# Reading an antibody interface on a HicB-like antitoxin

A glutamate stands on a helix of this target, a bacterial HicB-like antitoxin domain protein, and forms the only salt bridge with our starting antibody Fv. All the structures and outcomes that follow come from computation, and none has been checked at the bench.

Target sequence: MVKKIDRNILNYRVIIEKERYENGKIVYSASCPTLGVFDYGDSIEKALKGIKQGIEGVIEFLTEQGKEIPVDYPEESIVTFTQIRVPEKTARLAVA

Starting design: VH: EVQLVESGGGLVQPGGSLRLSCAASGFTIDDYWMHWVRQAPGKGLEWVASIHTYIGITYYADSVKGRFTISADTSKNTAYLQMNSLRAEDTAVYYCARDRGIFTSNFDQSFAYWGQGTLVTVSS VL: DIQMTQSPSSLSASVGDRVTITCRASQSIYKFLAWYQQKPGKAPKLLIYSASSLQSGVPSRFSGSRSGTDFTLTISSLQPEDFATYYCQQSNFFSGTITFGQGTKVEIK

Computed backbone of the complex, before any changes:
Amino acid sequence: MVKKIDRNILNYRVIIEKERYENGKIVYSASCPTLGVFDYGDSIEKALKGIKQGIEGVIEFLTEQGKEIPVDYPEESIVTFTQIRVPEKTARLAVA
Amino acid sequence: EVQLVESGGGLVQPGGSLRLSCAASGFTIDDYWMHWVRQAPGKGLEWVASIHTYIGITYYADSVKGRFTISADTSKNTAYLQMNSLRAEDTAVYYCARDRGIFTSNFDQSFAYWGQGTLVTVSS
Amino acid sequence: DIQMTQSPSSLSASVGDRVTITCRASQSIYKFLAWYQQKPGKAPKLLIYSASSLQSGVPSRFSGSRSGTDFTLTISSLQPEDFATYYCQQSNFFSGTITFGQGTKVEIK
């Protein structure tokens, strides 16, 4: 009989954005839209580590409350960019 | 140097209103969680309200919901607490506080910088 | 809402003593808990965030730990400047509102 190993793995999309603040220092935002948590770090690695802890915290809280835990299904979604052409001189663009 | 200076405290009758100000320097308040925390004479700390202006989110303690409004004016780098329908139990020193990090999370709030406090007395 | 039950309400200790203060959360808050020190007439000072992370400028004799919903602040060797009131605070919005423990006064024996 083959030994069975149970693993509970949940997937969440995390959106990382590079941001500049007042003195030119770079920070990285991380957000998990599915659970409504966000964090920031001075590197992508730190931002990911921080938001993973926030996600773990929400899951622990929802589990104790007996509530359904929202999850993402990576195989059922695509994240992409699309290009839009705008009329000349009609666009005012935000600068990041 | 980060500094927070509260003002606007004073004596007010029950049912009255008062607006507290928190003037910030050394940072842009738009980028941080800003908080109000109060302490009644001889009592412990009680969180009142929080705002993150950039993301547009506010939170309130149940004891003040519907009566107090937290806001900020980024052009003046100042946070406000509008207090309406004041009660005797609102008597406290009111502190303004900032979270420890720029663009901090919504799950790990800690009050790293504090003002000196301003006294609000609600008495008939 | 989450209640934070802090104990003891007060304690007496001598310089050099090891001091332990505890907080229990009424529900899970994961590791999202902060500790503060407050002296009379002064604003509170952040000591520990995220249960065990030492705030910049805080002496290393202060430490924090978590076991489930039980959190501990430890002062390994009490100094004269450590006589104060200490508060814990659950530190996240997803659990409801932010709340403090009632405080622990540390007095000279």

Numbering runs sequentially along each chain. Binder residues carry VH or VL, and unmarked residues belong to the target.

That glutamate is Glu60, and its partner is VL Arg66 in the framework. VL loops cover the helix from Gln53 to Gln65, while VH loops lie across the strands bearing Tyr21, Val27 and Gly36 to Tyr40. We compare each mutant with the parent, the best design so far.

## VL p.Ser28Lys

What happens if this CDR-L1 serine becomes lysine? Predicted binding is weaker, and the parent stays. VL Ser28 hydrogen-bonds to Glu60 and, through its backbone, to Glu64. A positive charge looks attractive here, yet the mutant has no dependable binding pose. A short hydroxyl side chain may fit where a long, flexible one does not.

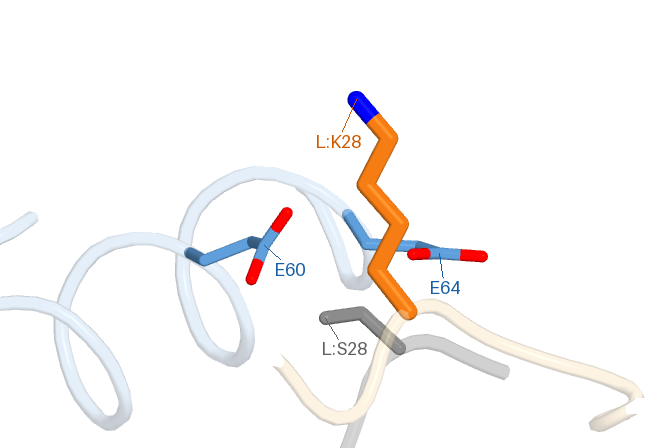
VL p.Ser28Lys beside Glu60 and Glu64; in close-ups the old side chain is gray, the new one orange and target residues blue. The close-ups each come from a single predicted structure, whose polar contacts are dashed; the description keeps to bonds found in a majority of the models.

## VH p.Thr28His/p.Phe107Ile

How does the complex respond to histidine in CDR-H1 and isoleucine in CDR-H3? The pair is predicted to destabilize it and is dropped. In the parent, VH Thr28 hydrogen-bonds to Glu22, and VH Phe107 rests on Asp39 and Gly54. Glycine leaves room for a flat ring, which isoleucine may replace poorly, but without a reliable pose we cannot divide the blame.

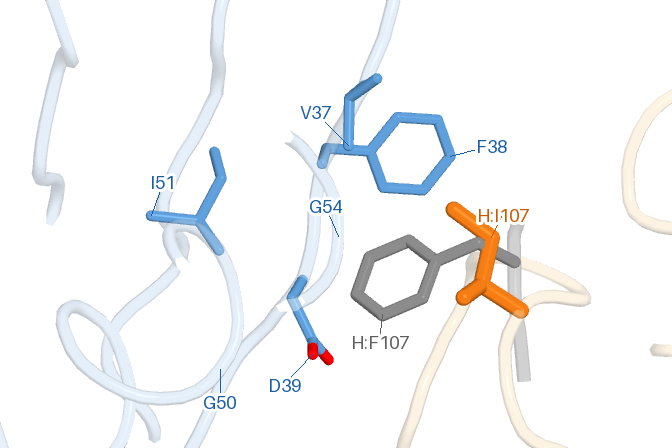
VH p.Phe107Ile with Val37, Phe38, Asp39 and Gly54.

## VH p.Ile102Trp and VL p.Ser28Asp/p.Phe32Trp

What about tryptophans in CDR-H3 and CDR-L1, together with an aspartate? This mutant is expected to be a weaker binder, so we keep the parent. Its placement is uncertain. The tryptophans could crowd Tyr21, where VH Ile102 sits, or Gln53 and Gly54, under VL Phe32. VL Asp28 could also be repelled by Glu60 and Glu64.

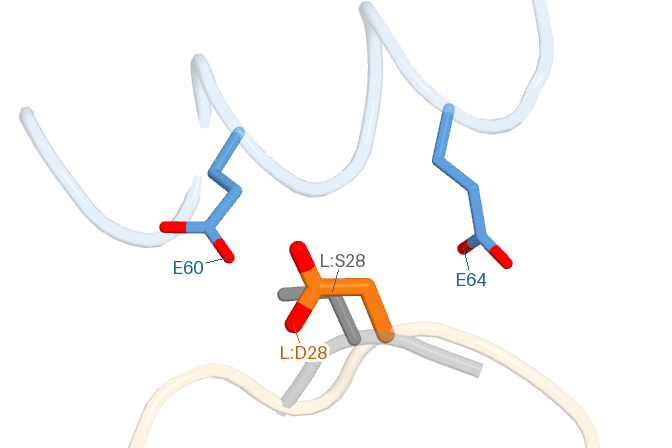
VL p.Ser28Asp near Glu60 and Glu64.

## VH p.Phe27Lys and VL p.Ser28Thr

Where do lysine in CDR-H1 and threonine in CDR-L1 take us? They are predicted to diminish binding and are set aside, with no trustworthy pose to inspect. Threonine preserves the hydroxyl facing Glu60. VH Phe27 only grazes Glu22, but an aromatic residue here commonly supports the loop itself, so the damage could be internal.

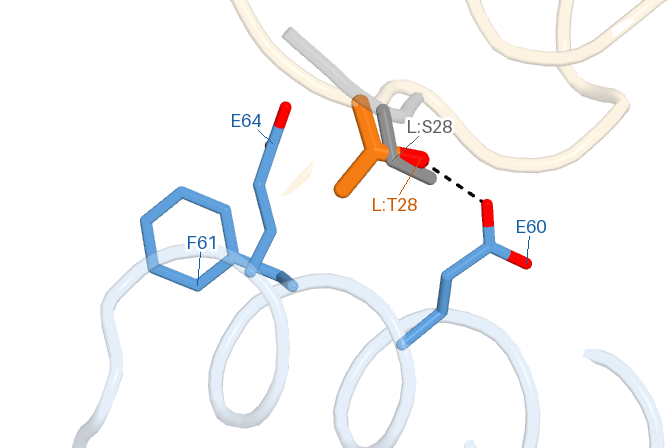
VL p.Ser28Thr with Glu60, Phe61 and Glu64.

## VL p.Lys31Ile

What does exchanging this CDR-L1 lysine for isoleucine do? Predicted binding is about the same, and the parent remains. VL Lys31 packs against Gln53 and hydrogen-bonds to it, whereas isoleucine hardly reaches it. Elsewhere, VH Ser105 trades packing on Asp39 for a hydrogen bond, and VH Asn106 loses its bonds to the Gly36 and Phe38 backbone. The lysine's bond appears dispensable.

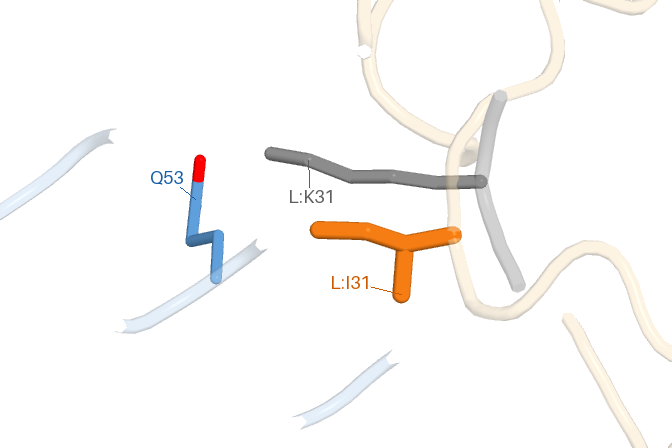
VL p.Lys31Ile next to Gln53.

## VH p.Asp31Tyr/p.Ile102Glu

Suppose CDR-H1 loses an acid and CDR-H3 gains one: what follows? The modelled interface improves, and this mutant becomes the parent. VH Asp31 only brushed Tyr21, while the larger tyrosine lies against both Tyr21 and Asn23. VH Glu102 gives up isoleucine's contact with Tyr21 and forms a salt bridge with Lys25. Broader packing and charge pairing are both plausible contributors.

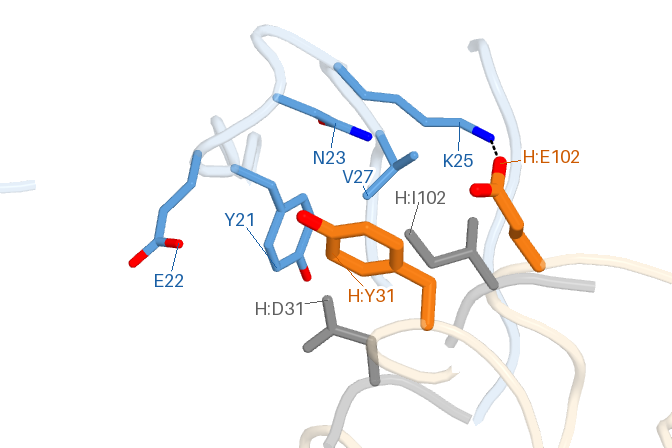
VH p.Asp31Tyr/p.Ile102Glu with Tyr21, Asn23 and Lys25.

## VL p.Tyr30Val/p.Phe32Asn

What if both CDR-L1 rings give way to smaller side chains? Predicted binding is weaker, and the parent stands. VL Tyr30 spans Gln53, Glu56, Gly57 and Glu60 and hydrogen-bonds to Glu56, while VL Phe32 touches the helix only lightly. No convincing pose emerges. Valine offers neither tyrosine's reach nor its hydroxyl, making it the likelier suspect, though the changes are not separated.

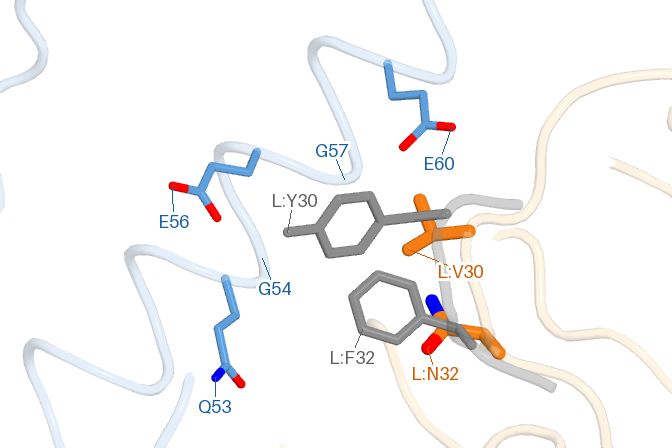
VL p.Tyr30Val/p.Phe32Asn with Gln53, Gly54, Glu56, Gly57 and Glu60.

## VH p.Glu102Val/p.Phe103Ile

How do neighbouring branched hydrocarbons fare in CDR-H3? The modelled interface deteriorates, so neither is kept. Valine cannot form the salt bridge that VH Glu102 makes with Lys25. Isoleucine probably covers less than VH Phe103, whose ring meets Tyr21, Lys25, Val27 and Tyr40. The pose is too uncertain to show which matters more.

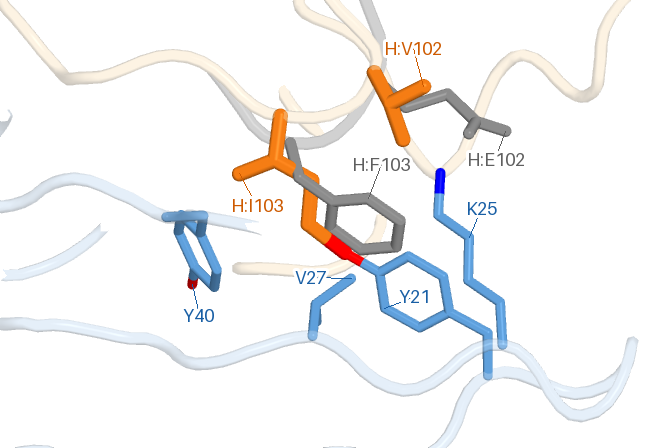
VH p.Glu102Val/p.Phe103Ile with Tyr21, Lys25, Val27 and Tyr40.

## VH p.Tyr54Phe/p.Asn106Leu and VL p.Gln27Pro

What comes of making CDR-H2, CDR-H3 and CDR-L1 less polar together? The combination is predicted to boost binding, and all three changes carry forward. VH Phe54 keeps tyrosine's contact with Tyr21 and adds Lys25 and Val27. VH Asn106 had bonded to the Gly36 and Phe38 backbone; leucine instead packs on Phe38 and Asp39, bonding to Asp39 through its own backbone. VL Pro27 retains Phe61 but loses Gln65.

The neighbours shift too. VH Ile55 moves from Phe38 to Tyr40, VH Tyr31 moves from Tyr21 to Lys25, and VH Glu102 comes close to the like charge of Asp42. Better hydrophobic packing on the strands may outweigh the costs, but no single change can claim the gain.

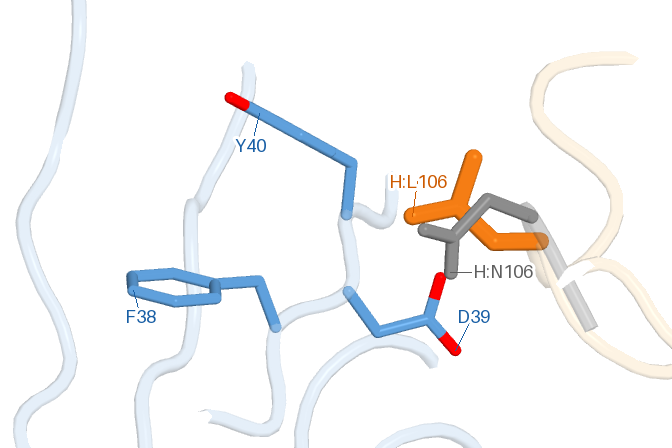
VH p.Asn106Leu with Phe38, Asp39 and Tyr40, the old binder overlaid on the new pose.

## VL p.Pro27Gln

What happens when glutamine returns to CDR-L1? Predicted binding is essentially unchanged, and proline stays. Either residue rests against Phe61, although VL Lys31 loses its packing on Gln53 in the mutant. This suggests that the previous gain came mainly from the VH changes.

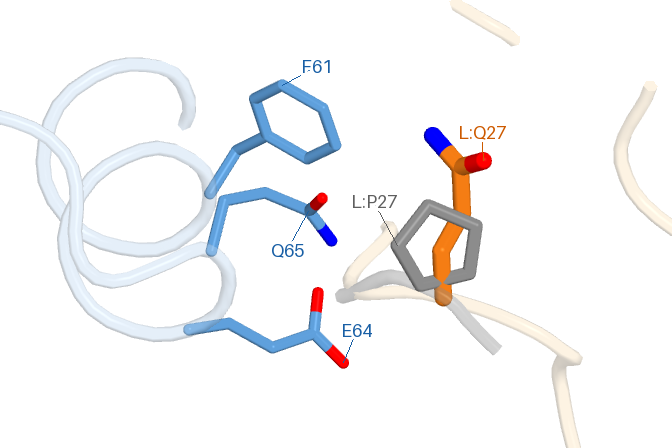
VL p.Pro27Gln with Phe61, Glu64 and Gln65.

## VH p.Ser105Thr/p.Phe107Leu

How much do two conservative CDR-H3 changes matter? The mutant is expected to be a far weaker binder and is discarded. VH Ser105 hydrogen-bonds to Asp39, and VH Phe107 fits against Val37, Asp39 and Gly54. No reliable pose survives. Both mutants lacking this ring have lost ground, suggesting that its shape matters, but each carries another change, and threonine's methyl could also interfere.

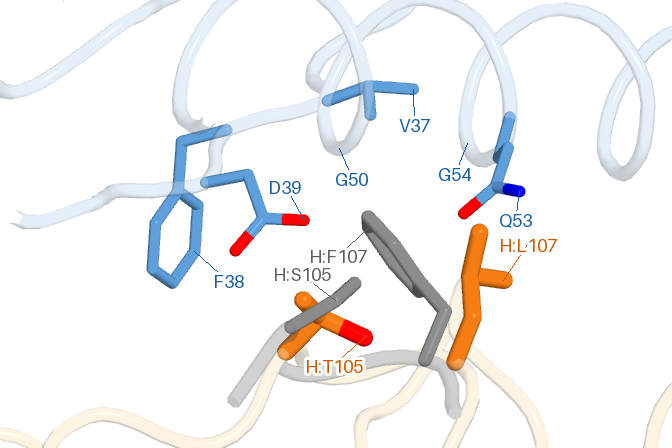
VH p.Ser105Thr/p.Phe107Leu with Val37, Phe38, Asp39 and Gly54.

## VH p.Phe103Trp and VL p.Ser28Lys/p.Tyr30Phe

What results from swapping aromatics in CDR-H3 and CDR-L1 while adding a lysine? Predicted binding is much weaker, and the parent holds. VH Trp103 trades Lys25 for Tyr40 while keeping Val27, Gly41 and Asp42. VL Lys28 packs on Glu64 and keeps its backbone bond there, but loses serine's bond to Glu60. VL Phe30 loses the bond to Glu56 and touches only Gly57.

VH Leu106 also loses its backbone bond to Asp39, and VL Lys31 leaves Gln53. Removing the hydroxyls that face the acidic helix is a plausible cause, though tryptophan may share the responsibility.

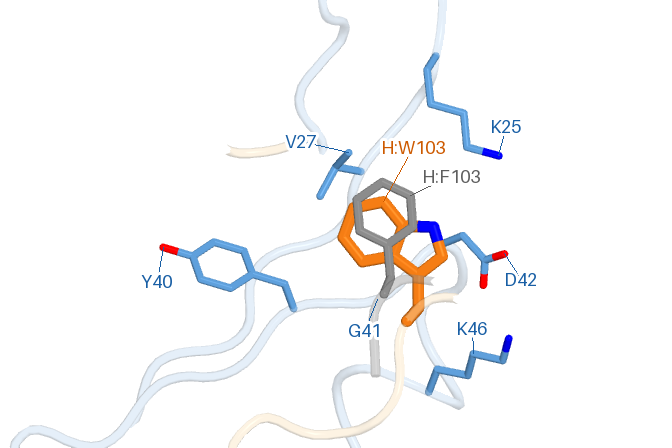
VH p.Phe103Trp with Lys25, Val27, Tyr40, Gly41 and Asp42.

## VL p.Ser28Thr

What does this CDR-L1 threonine do by itself? It is predicted to stabilize the complex and joins the parent. It preserves serine's bonds to Glu60 and Glu64 and, presumably through its extra methyl, packs against Glu60, Phe61 and Glu64. Further contacts appear between VH Leu106 and Tyr40, VL Phe93 and Val58, and VL Phe94 and Phe61. Its earlier setback may therefore reflect VH p.Phe27Lys, although the parent has changed since.

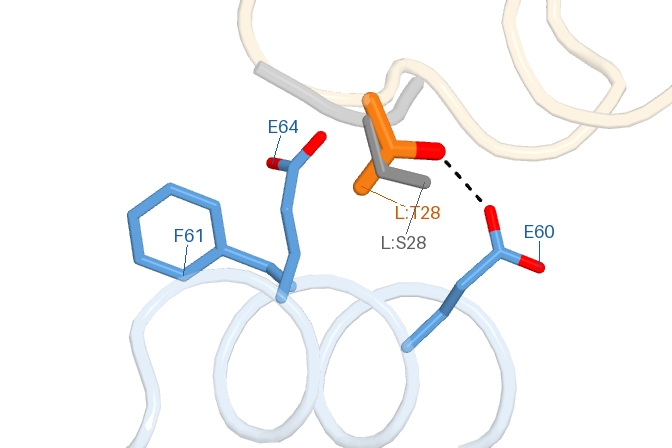
VL p.Ser28Thr beside Glu60, Phe61 and Glu64.

## VH p.Phe54Arg and VL p.Thr28Tyr

What do arginine in CDR-H2 and tyrosine in CDR-L1 bring? The modelled interface deteriorates sharply, and we retain the parent. Arginine puts a positive charge where VH Phe54 lies on Tyr21, Lys25 and Val27, risking repulsion from the lysine. Tyrosine has a hydroxyl but probably carries it too far out to copy VL Thr28's bond to Glu60. With no credible pose, both explanations remain inferences.

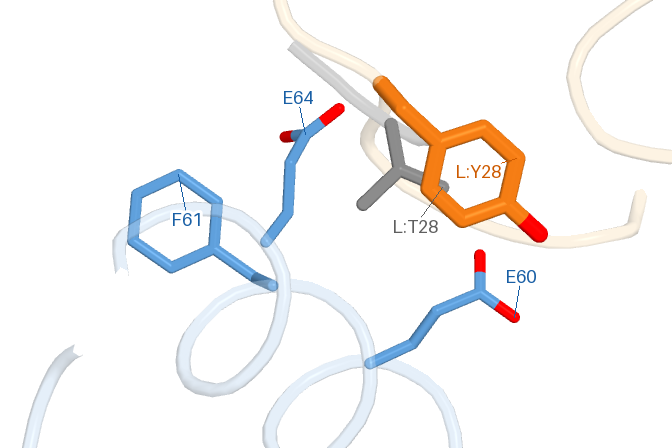
VL p.Thr28Tyr with Glu60, Phe61 and Glu64, the mutant overlaid on the earlier design's pose.

## VH p.Asp99Asn/p.Gln109Ser

What follows from removing a charge and shortening a side chain in CDR-H3? Predicted binding is stronger, and both changes are kept. Neither position touches the target steadily, before or after, so direct contacts do not explain the gain. The loop may settle differently: VH Trp33 now hydrogen-bonds to Tyr40, VH Phe103 packs on Tyr40, and VL Phe94 reaches Val37. Meanwhile VH Phe54 leaves Lys25 and Val27, and VH Leu106 stops packing on Asp39.

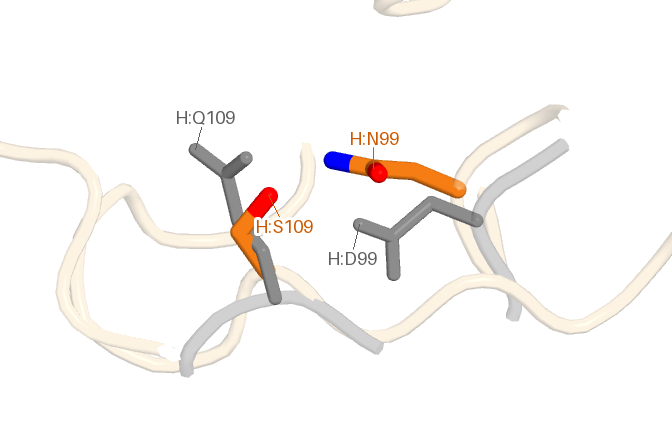
VH p.Asp99Asn/p.Gln109Ser, with no target residue near enough to draw.

## What this target asks of a binder

That last mutant is the best overall, with a confidently modelled interface and far stronger predicted binding than the start. It carries VH p.Asp31Tyr/p.Tyr54Phe/p.Asp99Asn/p.Ile102Glu/p.Asn106Leu/p.Gln109Ser and VL p.Gln27Pro/p.Ser28Thr.

Final design: VH: EVQLVESGGGLVQPGGSLRLSCAASGFTIDYYWMHWVRQAPGKGLEWVASIHTFIGITYYADSVKGRFTISADTSKNTAYLQMNSLRAEDTAVYYCARNRGEFTSLFDSSFAYWGQGTLVTVSS VL: DIQMTQSPSSLSASVGDRVTITCRASPTIYKFLAWYQQKPGKAPKLLIYSASSLQSGVPSRFSGSRSGTDFTLTISSLQPEDFATYYCQQSNFFSGTITFGQGTKVEIK

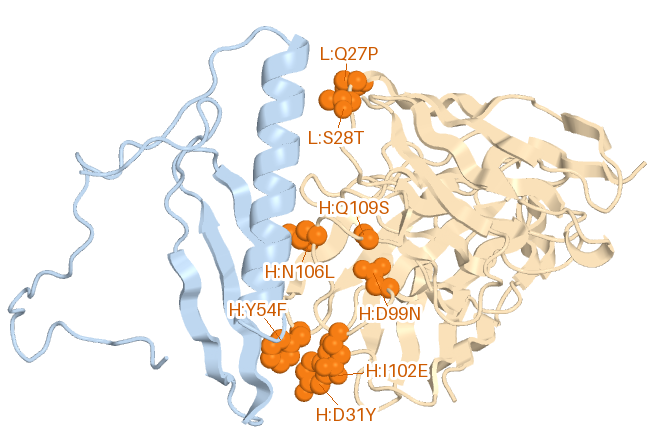
The final complex, target pale blue and binder pale orange, with side chains that differ from the start shown as orange spheres.

On the helix, the predictions favor a small hydroxyl side chain at VL 28, preferably threonine, facing Glu60, Phe61 and Glu64. They also favor keeping VL Tyr30 against Glu56, while VL Arg66 remains paired with Glu60. VL 27 and VL 31 tolerate the alternatives tried.

On the strands, they favor hydrophobic cover with well-placed polar partners. Phenylalanines at VH 54, 103 and 107 meet Tyr21, Val27 and Val37 respectively, and VH Leu106 covers Phe38 and Tyr40. VH Glu102 pairs with Lys25, VH Tyr31 bonds to Asn23, VH Ser105 to Asp39, and VH Trp33 to Tyr40. Most of these preferences rest on combined changes or observed contacts in the models, so they are less certain than the threonine.

The predictions argue against charged or bulky residues at VL 28, against replacing the CDR-H3 rings with aliphatic side chains, and against arginine near Lys25. Above all, they caution against giving up a well-placed hydroxyl on the acidic helix merely to add an opposite charge.